The starting design was a nanobody modeled against a YgjP-like metallopeptidase domain-containing protein. Every structure and outcome described here was computed from a predicted interface, and none was measured.

Target sequence: MTWADKDEFKACVHDWAKKLNVEVNHLSLRPMNNKWASCSTNGNLNYNTELLALERDLVEYVIVHELLHFSVPNHGKLWKVLMEAHLGDYQVLEARLKKTGLQDDPIQRGSDL

Starting nanobody: EVQLVESGGGVVQPGGSLRLSCAASGFTLGKYAMYWYRQAAGIERELIARISDEGSIWYVDSVKGRFTISRDNSENTMYLQMNSLRAEDTGLYYCAKLEVLSDPYKFKRIWGQGTLVTVSS

Predicted structure:
């Protein structure tokens, strides 16, 4: 299921921020050419408007991924534990998000199984 | 080596129909999400339709009910059926594939050259 509008998306981000105990300074949706999200050191969150076209569980992976960087700046053990605690087997979501735009040559041959 | 080639654009009157094609080479189109964008004069490219590898479909509100995205995996080709065309649908139409970088939320877009659709009386 996809998103009805920007307001539904923003409400979801704020709900996750509350759940993760993260303070968001400013939240915006804007077109982005090369990524789904970015976060500034000041706590300003930018999410790609094209996320509205993606399935909800993939989008929630992106939301939680960015929010956790407020507390955990790298993808070490703590980040992985928190991702799994909140999203379950998030590596399935990562694999699905990669299929949204993967480089084809080496993966295509491996994924034809 | 990955290439996308759009075709099927042309001049059509309001209310008319066109079918755009996006032929893919260098990858299996049906294994990945594929996208249609359009670009009107003086405006940035706008995502208008997406089909996922699993067949989930999304449209921007301005084309819902008028445009249909589909694919034919045996021809490695994606289509956009455009019905009830309006003057505001005039623009360049691009298909795209995303190339995901090492980080799953970073990507580049691979574009075709575009096909021009002109809706005029």
């Amino acid at each position: 299921m996809t998103w009805a509008d920007k307001d539904e998306f923003k409400a979801c981000v704020h709900d996750w921020a509350k759940k993760l105990n993260v303070e968001v300074n400013h939240l915006s949706l804007r077109p982005m050419n090369n990524k789904w999200a970015s976060c500034s050191t000041n706590g300003n969150l930018n999410y790609n408007t094209e996320l509205l076209a993606l399935e909800r569980d993939l989008v929630e992976y992106v939301i939680v991924h960015e929010l956790l960087h407020f507390s955990v700046p790298n993808h070490g053990k703590l980040w992985k534990v928190l991702m799994e605690a909140h999203l379950g087997d998030y590596q399935v979501l990562e694999a699905r998000l990669k299929k949204t735009g993967l480089q084809d040559d080496p993966i295509q041959r491996g994924s034809d199984l | 080596e990955v290439q996308l080639v759009e075709s099927g654009g042309g001049v059509v009157q309001p209310g008319g129909s066109l079918r755009l094609s996006c032929a893919a080479s260098g990858f299996t189109l049906g294994k990945y999400a594929m996208y249609w964008y359009r670009q009107a004069a003086g405006i940035e490219r706008e995502l208008i339709a997406r089909i996922s590898d699993e067949g989930s479909i999304w449209y921007v509100d301005s084309v819902k009910g008028r445009f249909t995205i589909s694919r034919d995996n045996s021809e490695n080709t994606m289509y956009l059926q455009m019905n009830s065309l309006r003057a505001e649908d005039t623009g360049l139409y691009y298909c795209a594939k995303l190339e995901v970088l090492s980080d799953p939320y970073k990507f580049k877009r691979i574009w075709g050259q575009g096909t021009l659709v002109t809706v005029s009386s």

Numbering runs sequentially along each chain, with no antibody scheme, and residues are the binder's unless labeled as the target's.

CDR3 lay along a target loop, with backbone hydrogen bonds from Y105 to target W36 and from F107 to target N34. R109 bonded to the same loop and formed a salt bridge with target E50, which also met framework residues Y37 and L47. In CDR2, R50 paired with target E55 and W58 rested against target T2 and A53. Y32 and A33 of CDR1 joined L98, V100 and P104 of CDR3 along the target's K98–L102 stretch. Each trial was made from, and compared with, the best design so far, called the template.

In trial 1, the predicted effect of A33V, E99S and F107W on binding was strongly negative. F107 had covered target N33 through W36, A33 had bonded to the backbone of target K99, and E99 had only grazed the target. The variant had no reliable pose, so crowding by the larger side chains was only a possibility.

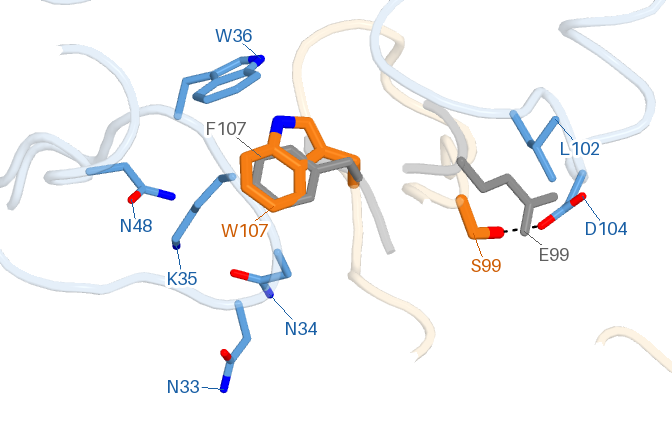
F107W and E99S near target N33–W36 and L102, with old side chains gray, new ones orange and target residues blue. Here and below, any dashes link polar atoms that lie close in one sampled model; some don't hold up in repeat predictions, and the text doesn't count them.

Trial 2, K97N, L98G and P104E: predicted binding deteriorated sharply versus the template. L98 had leaned on target W36 and T100, and P104 on target K98, while K97 was peripheral. Adding a glycine and removing a proline may have loosened CDR3, but there was no dependable structure to check.

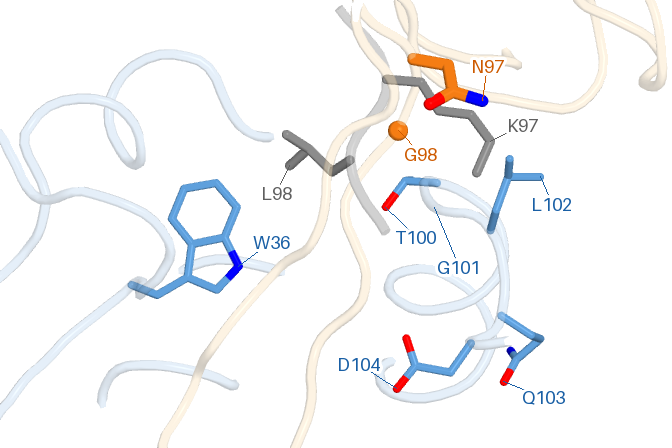
L98G and K97N beside target W36 and T100–D104.

What was modeled in trial 3 was R50Y with V100S, and it appeared to impair binding severely. Tyrosine could not supply the charge that had paired R50 with target E55, and serine offered less nonpolar surface where V100 had met target K98 and G101. Either might have mattered, since the variant could not be placed with confidence.

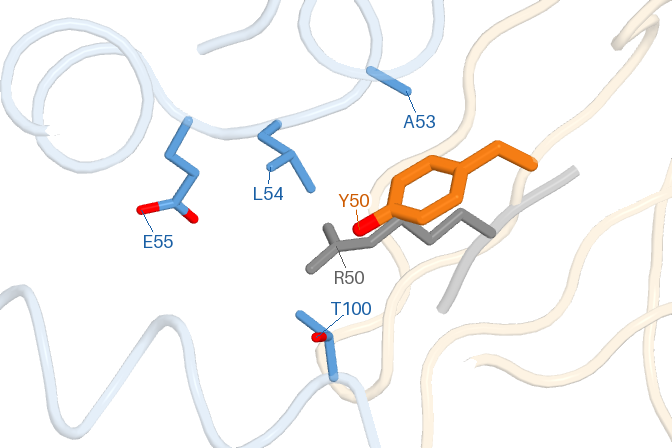
R50Y with target A53, L54, E55 and T100.

In trial 4, the computed effect of V100P on binding was about neutral. Proline kept valine's contacts with target K98 and G101 and also reached target T100, suggesting that another compact, nonpolar residue could serve here. The starting design remained the template.

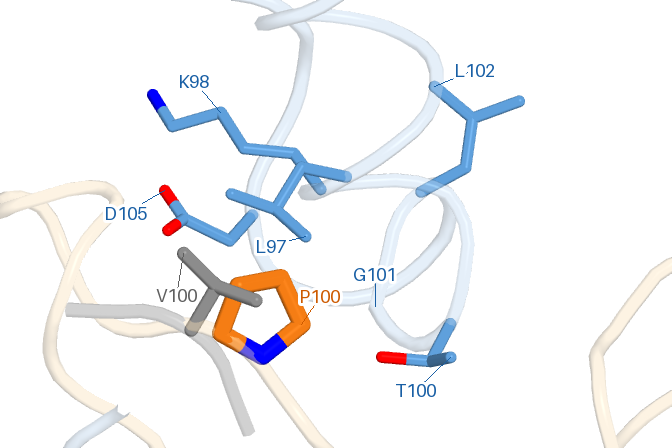
V100P among target K98, T100 and G101.

Trial 5, Y32K, R50T and F107W: modeled binding fell far below the template's. The swaps removed the ring lying against target K99 and L102, took away the charge facing target E55, and enlarged the ring on the target's N33–W36 loop. No trustworthy pose emerged, and the cost could not be assigned to one swap.

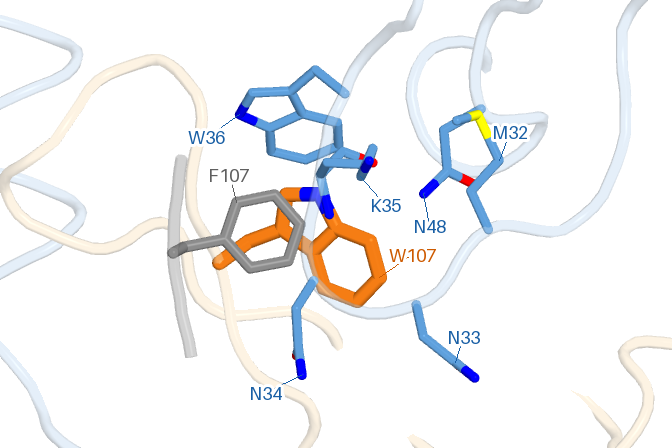
F107W alongside target M32–W36 and N48.

Trial 6 modeled S56K, E99L and R109K, which appeared to enhance binding. K56 in CDR2 reached target E55, which serine had scarcely touched. L99 settled against target L102, a more natural partner for leucine than for glutamate, and neighboring L98 and V100 gained backbone hydrogen bonds to that same residue. K109 preserved the salt bridge with target E50. The closer fit around position 99 was a plausible cause, though it was not isolated. All three swaps entered the template.

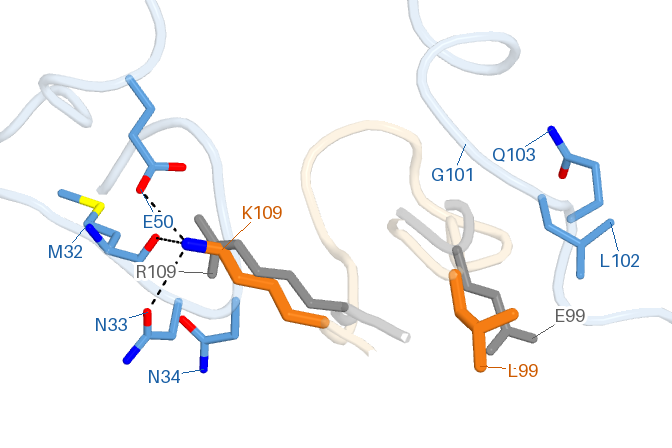
R109K and E99L with target M32, N33, E50 and L102.

In trial 7, the predicted effect of W58Y, Y105L and K109R on binding was positive. L105 gave up tyrosine's hydrogen bonds to target V62 and H65 but still nestled against both, kept its backbone bond to target W36 and added packing there. This suggested that nonpolar fit could stand in for the hydroxyl. Y58 held target L52 and A53 while losing target T2 and a bond to the backbone of target L52. The restored R109 bonded to the backbones of target M32 and N33. This variant became the template.

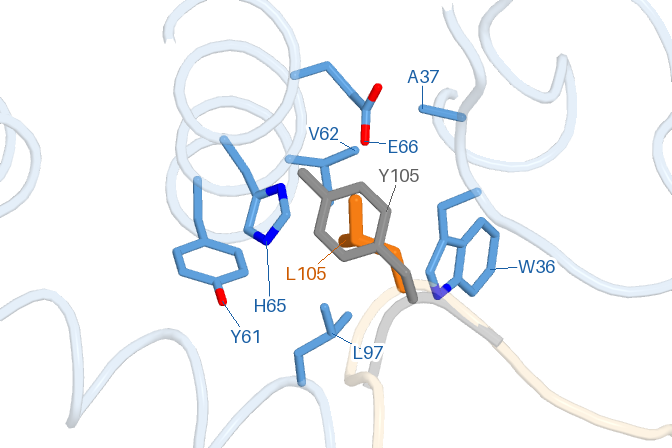
Y105L among target W36, V62 and H65.

Trial 8, K56W, L99Y and L105W: computed binding deteriorated greatly versus the template. W105 kept the backbone bond but traded leucine's packing against target W36 and V62 for target H75, perhaps because it was too bulky for the same niche. W56 spread over target T2 and A53–E55, and Y99 stayed on target L102. The extra aromatic surface evidently did not pay, and the swaps were dropped.

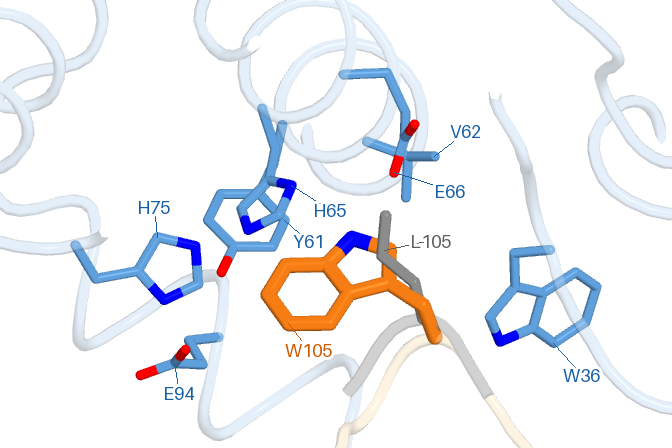
L105W with target W36, V62, H65 and H75.

What was modeled in trial 9 was R50N with L105Y, and it appeared to weaken binding drastically. The complex had no reliable pose. Because tyrosine at 105 had been accommodated in earlier templates, suspicion fell more on removing R50 and its salt bridge to target E55.

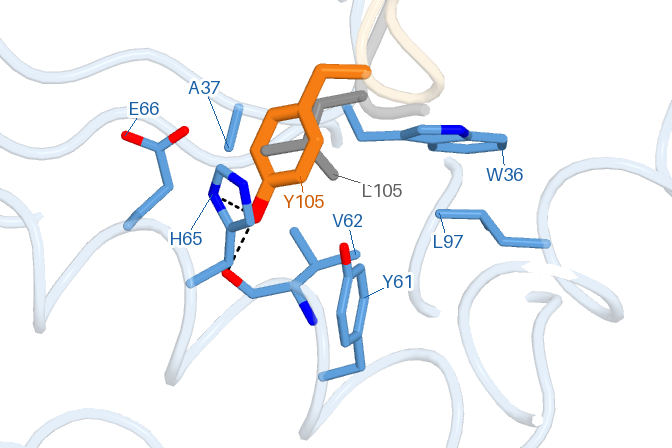
L105Y near target W36, V62 and H65.

In trial 10, the expected effect of K106D on binding was positive. This CDR3 lysine had hovered by target N34 and K35, and aspartate formed a salt bridge with the latter. Replacing a like charge with an opposite one probably explained the gain, even though binder E54 now sat close to target E55. D106 was carried forward.

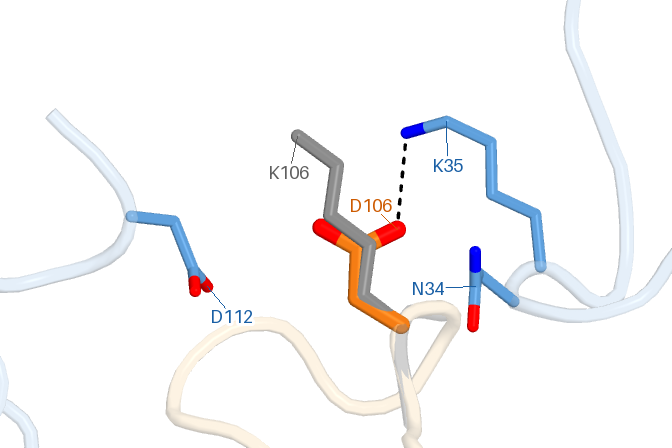
K106D with target N34, K35 and D112.

Trial 11, Y32K, S102G and D103N: predicted binding declined versus the template. Y32 had lain across target T100, G101 and L102. Of these, lysine kept only target G101, although it bonded to that backbone and formed a salt bridge with target D112. The ring's broad contact may have been worth more, but the other swaps, both at the interface's fringe, could also have altered CDR3's shape.

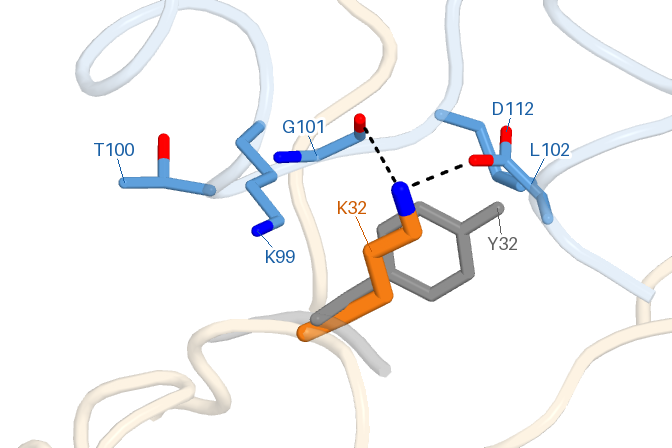
Y32K beside target T100, G101, L102 and D112.

Trial 12 modeled Y58K, L101H and P104N, which appeared to impair binding heavily. P104 had rested against target E94 and K98, whereas asparagine merely brushed target H75. K58 still reached target A53 and H101 hydrogen-bonded to target D104, but A33's backbone bond shifted from target T100 to target K99. Losing proline's packing and rigidity was one plausible contributor.

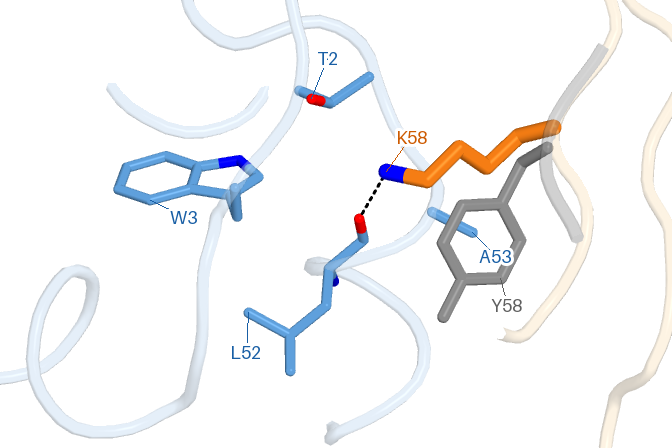
Y58K with target T2, W3, L52 and A53.

In trial 13, the computed effect of A33V, L98I and S102G on binding was strongly negative. V33 touched target T100 but lacked alanine's backbone bond to it, and Y32 lost its contact there too. I98 retained leucine's contacts with target W36 and L102, and position 102 of the binder remained marginal. Valine's extra bulk may have displaced CDR1, although A33V was never tried alone.

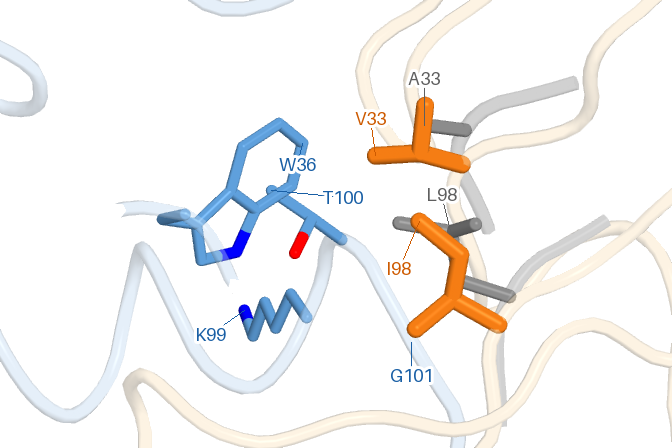
L98I and A33V near target W36 and K99–G101.

Trial 14, L99A: predicted binding dropped far below the template's. Leucine had pressed against target L102 and D104, while alanine hardly reached the target. Backbone bonds also vanished between V100 and target L102 and D104, and between A33 and target T100. The leucine side chain therefore seemed to hold this target segment where neighboring backbones could pair with it.

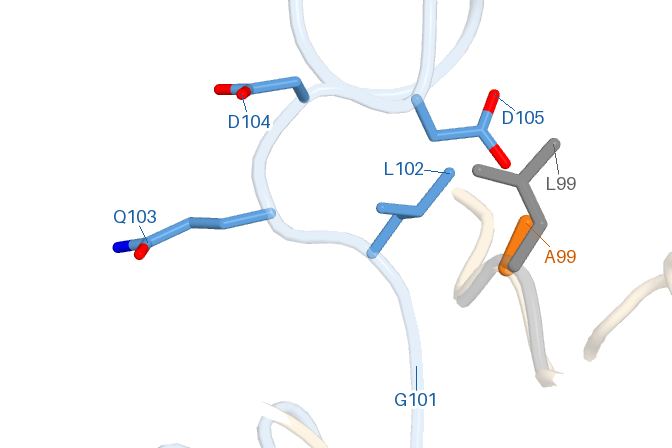
L99A alongside target G101–D105.

What was modeled in trial 15 was L99P, and it appeared to impair binding severely. Proline met target Q103 instead of target L102 and D104, and binder F27 and K97 also lost their hold on target L102. Being nonpolar was apparently not enough without leucine's reach and shape, and the template kept L99.

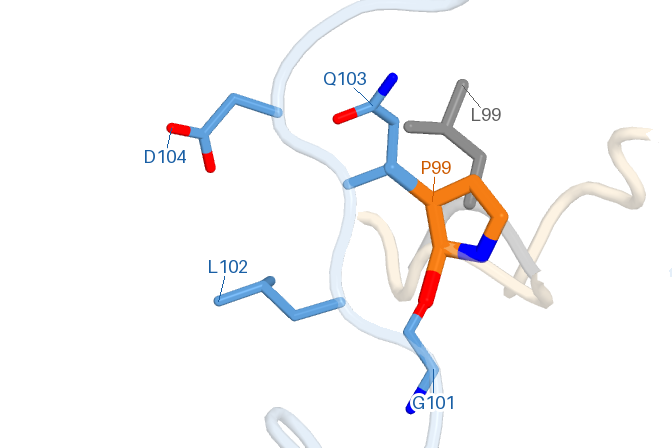
L99P alongside target G101–D104.

In trial 16, the predicted effect of Y32N, R50Y and L98S on binding was strongly negative. Small polar residues replaced the ring on target T100–L102 and the leucine on target W36, while tyrosine replaced the arginine lying against target A53 and L54. Lost packing was a reasonable guess, but the pose was too uncertain to reveal new contacts.

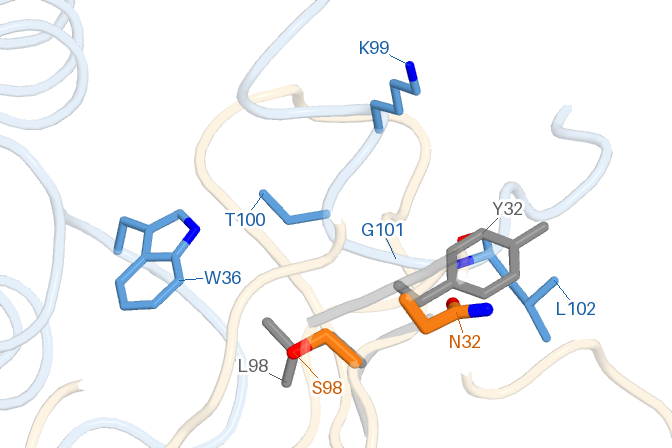
Y32N and L98S, laid onto the template's pose, with target W36 and K99–L102.

Trial 17, Y58W and D106Y: predicted binding improved over the template. W58 regained target T2 while keeping target L52 and A53. Y106 exchanged the salt bridge with target K35 for packing against it, as a ring can do along lysine's hydrocarbon chain. Elsewhere P104 gained target L97, while some contacts lapsed, including that of K56 with target E55. Neither swap could be credited alone, and both were kept.

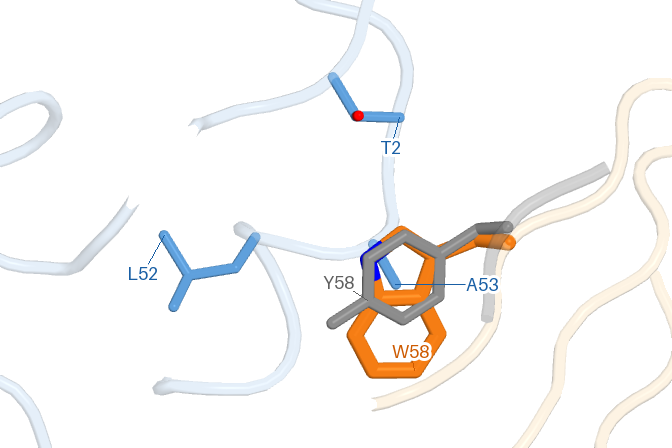
Y58W with target T2, L52 and A53.

That variant was the best overall, with predicted binding far better than the start's and a confidently modeled interface. Its net changes were S56K, E99L, Y105L and K106Y.

Final nanobody: EVQLVESGGGVVQPGGSLRLSCAASGFTLGKYAMYWYRQAAGIERELIARISDEGKIWYVDSVKGRFTISRDNSENTMYLQMNSLRAEDTGLYYCAKLLVLSDPLYFKRIWGQGTLVTVSS

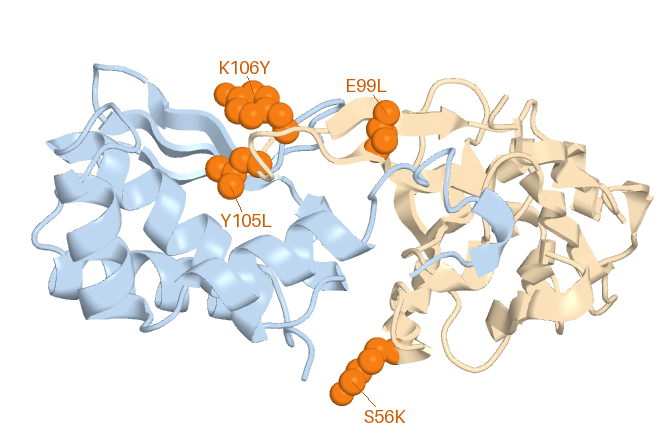
The whole final complex, with the target pale blue, the binder pale orange and side chains that differ from the start as orange spheres.

The predictions favored a binder whose CDR3 paired its backbone with the target's M32–W36 loop, through L105 and F107, and covered the nearby surface with nonpolar side chains such as L98 and P104. The clearest preference was for leucine at 99, against target L102, where alanine and proline each cost a great deal. Position 100 accepted valine or proline. Facing target K35, position 106 did better with aspartate than lysine, and carried tyrosine in the best design.

On the less direct evidence of combined swaps, the predictions also favored a positive residue at 109 for target E50, arginine at 50 near target E55, aromatic rings at 32 and 58, and a small alanine at 33. They argued against tryptophan at 105 or 107, and against putting glycine or polar residues in place of L98 or P104.